How does a binder grip a surface crowded with charge? This site on a bacterial DUF1653 domain-containing protein mixes arginines, a lysine and acidic residues with aromatic rings and exposed backbone. A nanobody settling here has to replace the water around those polar groups with suitable partners.

Target sequence: MTDVHPGRYRHFKGNDYEVILVARDTETEQPVVVYQALYGERGHWVRSLADFTARVSRDGYDGPRFVRMD

Starting nanobody: EVQLLESGGGEVQPGGSLRLSCAASGFTFSSNPMSWYRQAPGKQREWVSTIFYDGVTNYAESVKGRFTISRDNAKNTLYLQMSSLRAEDTAVYYCATYLPENPNLPGDNAEEYWGQGTLVTVKP

Backbone model:
């Protein structure tokens, strides 16, 4: 289980994000990562901590979904 | 329409060098990551290297120190300089990119595009 800290992250497909904080979902009580896209309309998103920190094995890529950039 | 066309493959002796090129069109080349993948006969496709829009590069451990990825945004061309080639580098090499299908959605939804490949054969 990997802790996620605020800062810049790069998705393995090349887009960059700013992680703002980790919160807890009121319905599931599981942690979620709150982050903002650094492209397009710069929207705010949430994703479960488990999905954010997951390793991806897909189409020949095998590695982290997000990599801390700073 | 996105088009990716690889070239530069051929036969080389062990220890030799080749430079692969990938001509790209149909998208904003300079704003998107570009990757090389390879597939040896009977094997699964494997990631080789990525260059991101800001020039950051990453390499698979098996090629680190021997291969150099680069891009020329003015020519919309991706390169892979391969040196110290080994028999296990024999494969069809593909260039690839990831374009967002919807720029408002997180990056998992990026559409993947692939070229037709160029064959590199390193003689035993």
């Amino acid at each position: 289980m990997t802790d996620v800290h605020p800062g810049r992250y790069r998705h393995f497909k090349g887009n960059d994000y700013e992680v703002i904080l980790v919160a807890r979902d009121t319905e599931t009580e599981q942690p979620v990562v709150v982050y903002q896209a650094l492209y397009g309309e710069r929207g705010h998103w949430v994703r479960s901590l488990a999905d954010f920190t997951a390793r991806v094995s897909r189409d020949g890529y095998d590695g982290p979904r997000f990599v801390r950039m700073d | 329409e996105v088009q990716l066309l690889e070239s530069g493959g051929g036969e080389v002796q062990p220890g030799g060098s080749l430079r692969l090129s990938c001509a790209a069109s149909g998208f904003t080349f300079s704003s998107n990551p570009m990757s090389w993948y390879r597939q040896a006969p009977g094997k699964q496709r494997e990631w080789v290297s990525t260059i991101f829009y800001d020039g950051v590069t990453n390499y698979a451990e098996s090629v680190k120190g021997r291969f150099t990825i680069s891009r020329d945004n003015a020519k919309n061309t991706l390169y892979l300089q391969m040196s110290s080639l080994r028999a296990e580098d024999t494969a069809v090499y593909y260039c690839a990119t990831y374009l967002p299908e919807n720029p408002n959605l997180p990056g998992d939804n990026a559409e993947e595009y692939w070229g037709q490949g160029t064959l590199v054969t390193v003689k035993p």

Every structure and binding outcome here is predicted by computation, not measured. Numbering is sequential along each chain, with no antibody scheme.

At the start, the binder's CDR3 loop makes most of the contacts, including salt bridges from D108 to target R47 and R65. CDR2 meets target R10, G14 and D16, while the framework touches target G60. Each step mutates the running best and is compared with it.

Q: What do Y98D and G107A do together in CDR3?

A: The pair ranks worse. Binder Y98 rests against target K13 and G107 makes a backbone hydrogen bond to target Y17, but the variant cannot be placed reliably. This step cannot tell the mutations' effects apart.

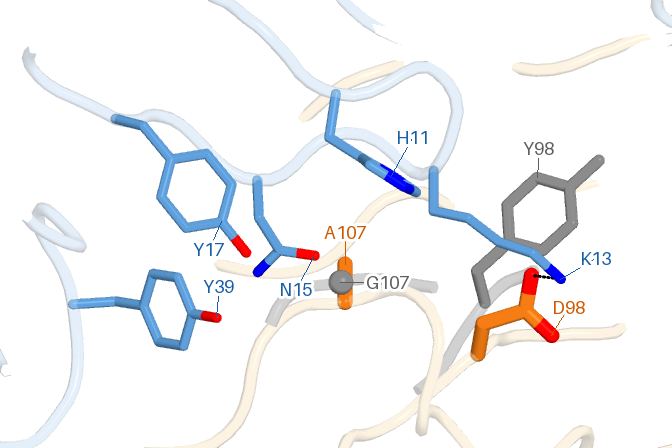
Y98D and G107A near target H11, K13, N15, Y17 and Y39, with old side chains gray, new ones orange and target residues blue. These views use one predicted model apiece and draw its polar contacts as dashes; the text goes by what most predictions agree on, which may be fewer bonds.

Q: How does E112Y in CDR3 fare?

A: Predicted binding is reduced. The glutamate forms salt bridges with target K13 and R58, despite lying against the like-charged D59. The tyrosine variant has no dependable pose, so lost charge and added bulk are both possible causes.

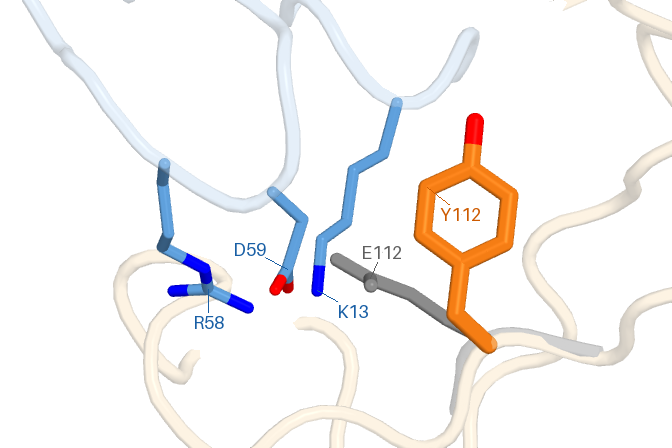
E112Y laid onto the earlier pose, beside target K13, R58 and D59.

Q: What about N104G, also in CDR3?

A: This is a predicted loss. The asparagine leans on target E41, whereas glycine has no side chain to offer and may loosen the loop. The variant's placement is uncertain.

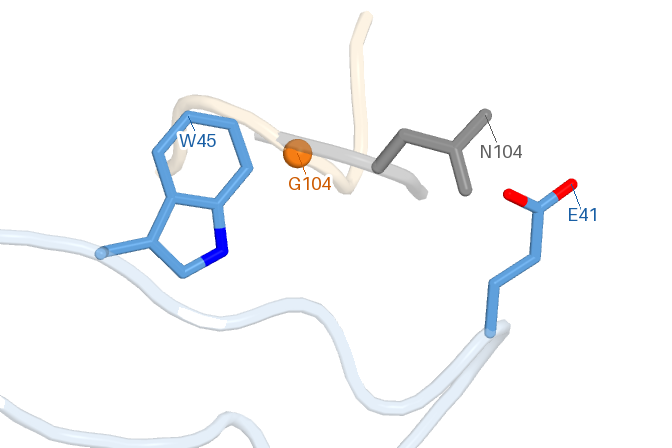
N104G laid onto the earlier pose, with target E41 and W45.

Q: What if G107A is paired with P33A in CDR1?

A: Predicted affinity rises, and both mutations enter the running best. A107 keeps the backbone bond to target Y17 and adds packing against H11 and N15. Binder position 33 only grazes target K13 and G14, before and after. Meanwhile, target K13 loses its packing with binder A110 and its salt bridge with E112. The new methyl at 107 plausibly helps, though this step does not isolate it.

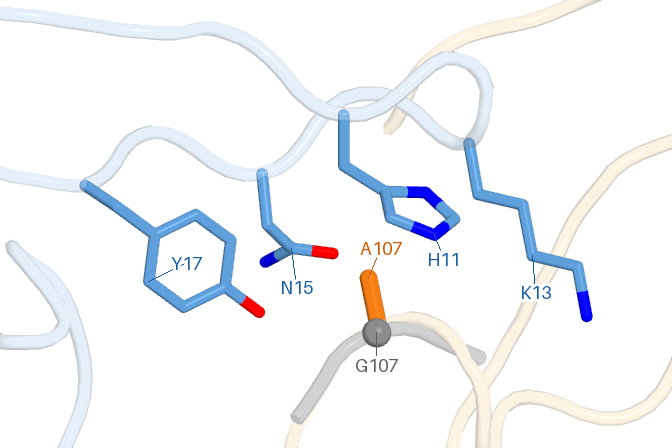
G107A among target H11, K13, N15 and Y17.

Q: How does CDR3 respond to P106F?

A: The variant ranks far worse. Proline sits against target W45, and with phenylalanine no clear binding mode emerges. Proline's compact ring probably both fits the tryptophan and holds the loop in shape.

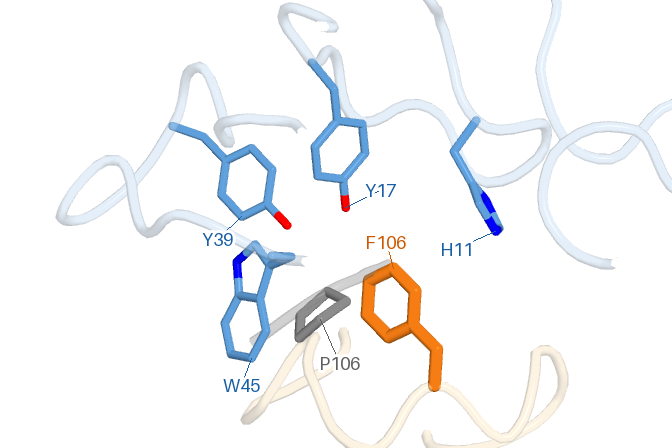
P106F overlaid on the earlier pose, near target H11, Y17, Y39 and W45.

Q: What does F52M do in CDR2?

A: Predicted affinity falls sharply. Phenylalanine lies against target R10 and G14, while the methionine variant finds no reliable position. A flat ring may cover an arginine and a glycine better than a flexible chain can.

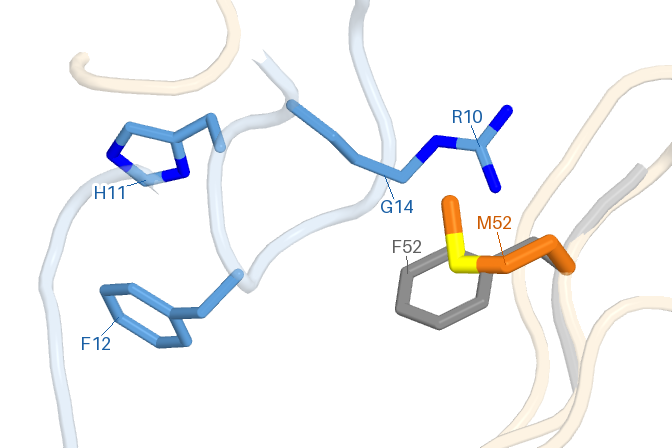
F52M overlaid on the earlier pose, near target R10, H11, F12 and G14.

Q: What comes of V56I in CDR2 with E112Q in CDR3?

A: Predicted binding is essentially unchanged, and neither is kept. Isoleucine brushes target R10, as valine does, and also M69. Glutamine stays against target D59 without the charge repulsion. New hydrogen bonds link binder Y98 to target D59 and binder A107 to target K13 and Y39, yet bring no net benefit.

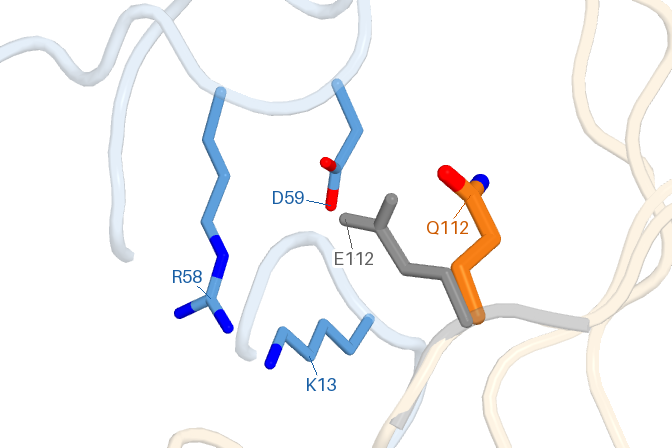
E112Q beside target K13, R58 and D59.

Q: And N109H in CDR3?

A: It ranks better and is carried forward. Neither asparagine nor histidine touches the target consistently, so the contacts do not explain the gain.

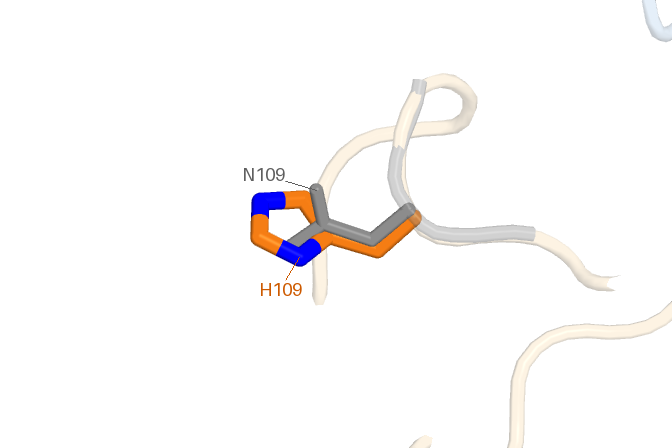
N109H, with no target residue close enough to draw.

Q: What happens with Y98Q in CDR3?

A: The result is a large predicted loss. Tyrosine's ring lies against target K13, and with glutamine the complex becomes uncertain. A small amide is probably a poor surface for lysine's hydrocarbon stem.

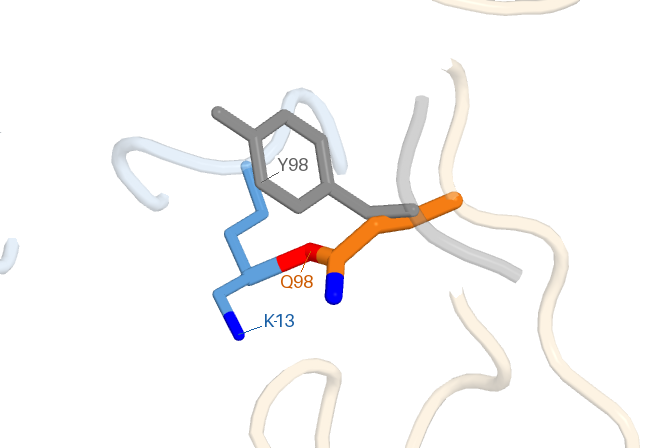
Y98Q next to target K13.

Q: How does Y98K compare with the running best?

A: It is expected to be a much weaker binder, with no trustworthy pose. Lysine removes the ring and could repel target K13. Since acidic, neutral and basic replacements all appear in losing variants, the missing ring is the simplest shared explanation.

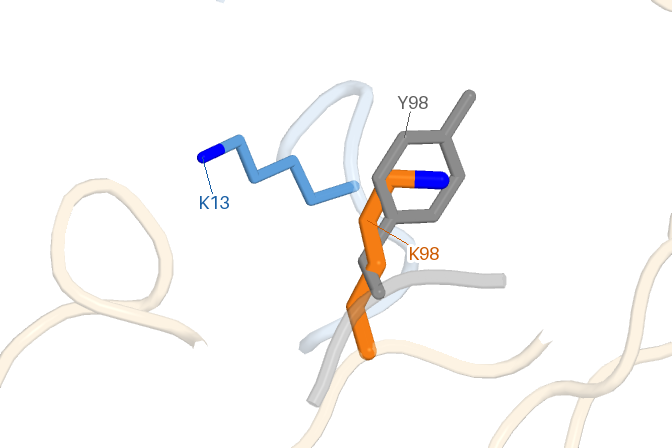
Y98K next to target K13.

Q: What does N104G do in the current background?

A: It ranks far worse. By now, binder N104 both rests on target E41 and hydrogen-bonds to its side chain and backbone. Glycine makes a backbone bond to target W45 instead. Although binder A107 and D108 gain backbone bonds, Y37 and W47 let go of target G60 and binder E112 leaves target D59, suggesting that the whole nanobody shifts.

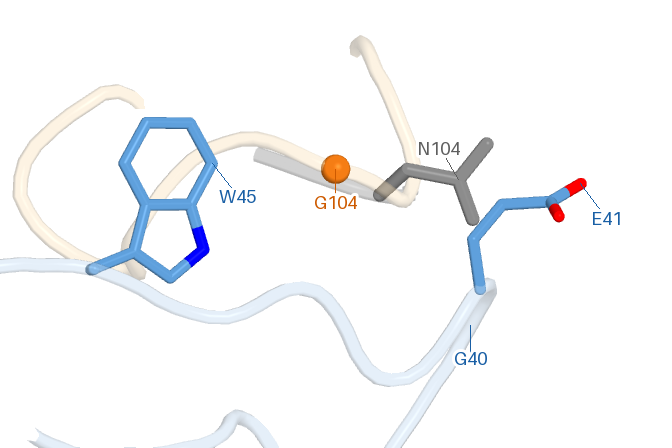
N104G with target G40, E41 and W45.

Q: What about N104T and P106Y together?

A: Predicted binding is greatly reduced. The original residues hold target E41 and W45 respectively, and the variant cannot be positioned with confidence. Threonine may lack asparagine's reach, and tyrosine may repeat phenylalanine's trouble at 106, but their shares are unknown.

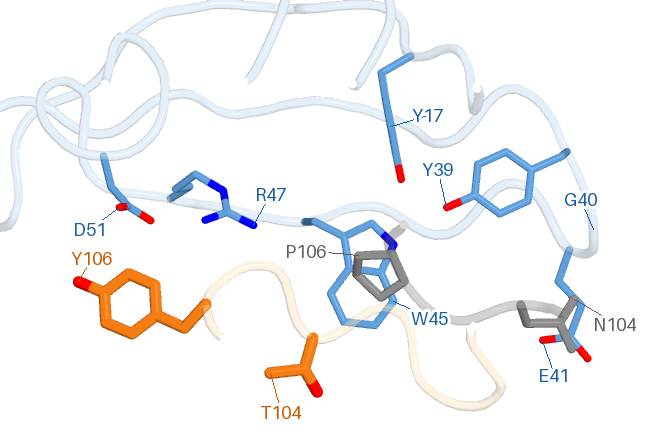
N104T and P106Y laid onto the earlier pose, near target Y39, E41, W45 and R47.

Q: What is the effect of A33H in CDR1?

A: Predicted affinity drops steeply. Alanine just skims target K13 and G14, and histidine leaves the pose unresolved. The space may admit alanine or proline but not a larger ring.

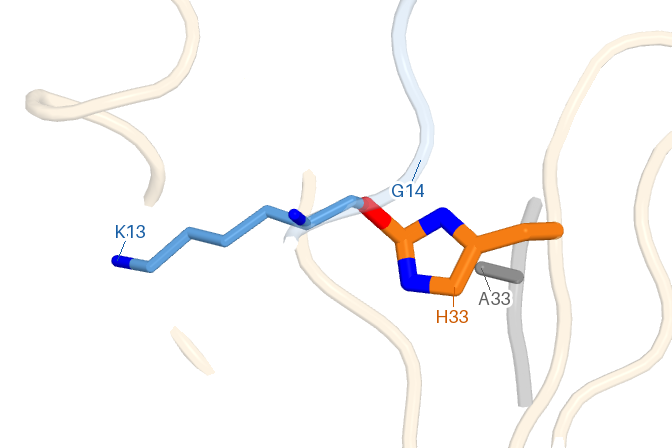
A33H near target K13 and G14.

Q: Back in CDR3, how does E112M do?

A: This is a predicted gain, and it joins the running best. Methionine lies against target D59 without glutamate's like charge. Binder Y98 gains packing with target F12 and a hydrogen bond to D59, and binder A107 gains a backbone bond to target K13. Glutamine also removes the charge but brings no gain alongside V56I, so methionine's flexible, nonpolar chain may matter too.

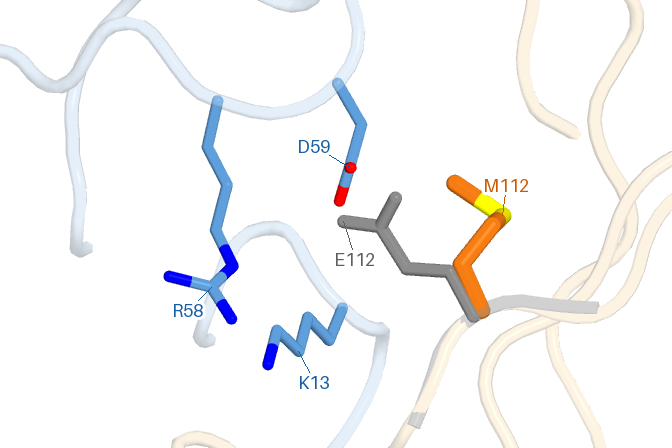
E112M beside target K13, R58 and D59.

Q: What does Y53D do in CDR2?

A: The variant ranks worse. Tyrosine hydrogen-bonds to target D16, whereas aspartate only grazes target R10, and binder A107 loses its backbone bond to target K13. A short acid seems ill suited to partner another acid.

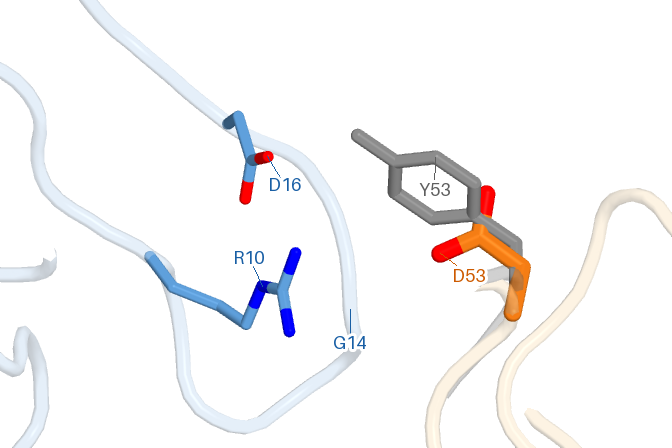
Y53D with target R10, G14 and D16.

Q: How about P100L in CDR3?

A: Predicted binding is improved, so leucine stays. Proline makes no lasting contact, while leucine lightly touches target N15 and Y39, and the backbone bond from binder A107 to target K13 disappears. These contacts explain little, though releasing proline's constraint on the loop might contribute.

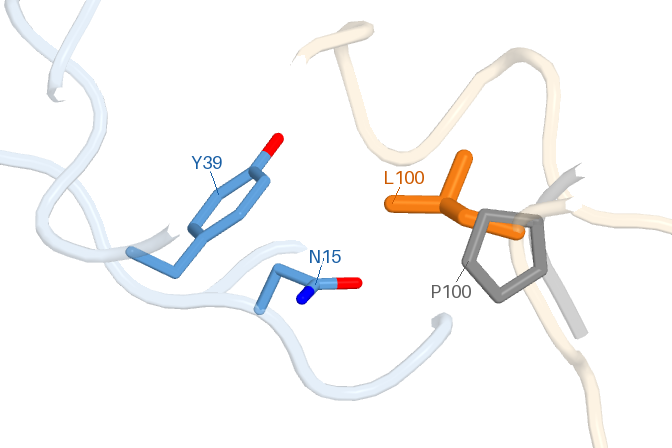
P100L near target N15 and Y39.

Q: What happens when A107G restores the starting residue?

A: Predicted affinity falls. Glycine keeps the backbone bonds to target Y17 and Y39 but gives up the packing against H11 and N15. This step isolates alanine's methyl group and supports the idea that it fills a useful space.

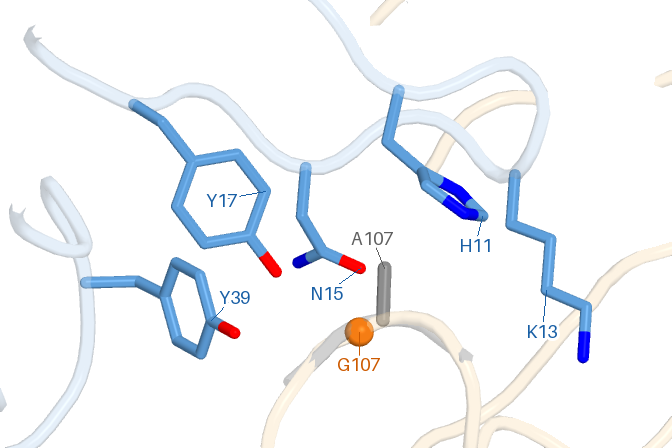
A107G among target H11, K13, N15, Y17 and Y39.

Q: Where does L100F land?

A: It is expected to be a weaker binder. Phenylalanine presses on target N15 and Y39, which leucine only brushes, and binder A107 regains its bond to target K13. However, binder D108 loses its hydrogen bond to target H11. The larger ring may disturb a polar contact worth more than the added packing.

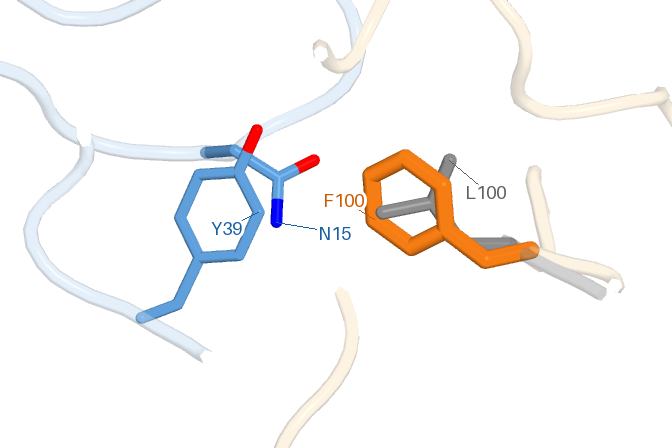
L100F near target N15 and Y39.

Q: What does P103I do in CDR3?

A: It ranks about the same, so proline stays. Isoleucine turns a glancing touch on target Y39 and G40 into real packing, and binder A107 settles against target Y17. Lost loop rigidity may offset the extra contact.

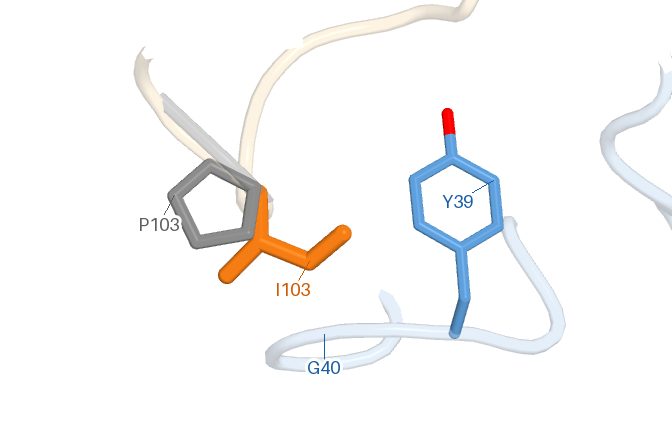
P103I beside target Y39 and G40.

The overall best design carries P33A, P100L, G107A, N109H and E112M. It ranks far better than the start, and its interface is predicted with confidence.

Final sequence: EVQLLESGGGEVQPGGSLRLSCAASGFTFSSNAMSWYRQAPGKQREWVSTIFYDGVTNYAESVKGRFTISRDNAKNTLYLQMSSLRAEDTAVYYCATYLLENPNLPADHAEMYWGQGTLVTVKP

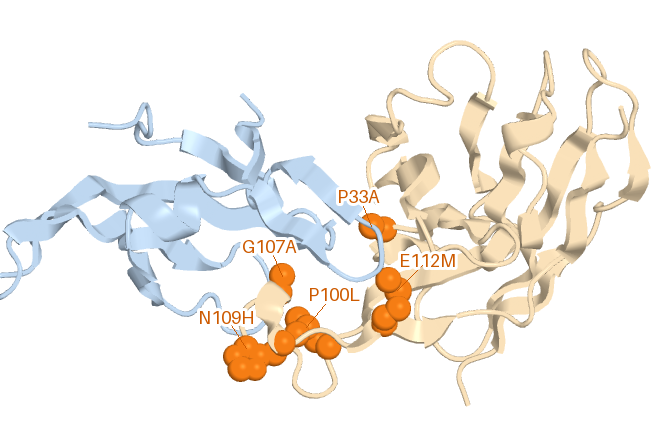
The final complex, with the target pale blue, the binder pale orange and side chains that differ from the start as orange spheres.

So what does this target want? The predictions favor aromatic rings along its charged surface: binder F52 on target R10 and G14, binder Y53 hydrogen-bonded to target R8 and D16, and binder Y98 meeting target F12, K13 and D59. Binder D54 pairs with target R10, binder D108 with target R47 and R65, and framework Y37 and W47 hold target G60, though no step tests these residues.

In CDR3, where L105, A107, D108 and A110 make backbone hydrogen bonds, the models prefer a close fit. That means asparagine at 104 for target E41, proline at 106 for target W45, and alanine at 107 for target H11 and N15. They also favor methionine at 112 beside target D59, a small residue at 33 and, for less obvious reasons, leucine at 100 and histidine at 109.

The predictions argue against glycine at 104 or 107, against removing the rings at 52, 53 or 98, and against bulky aromatics at 33, 100, 106 or 112. Extra contact alone does not reliably improve predicted binding.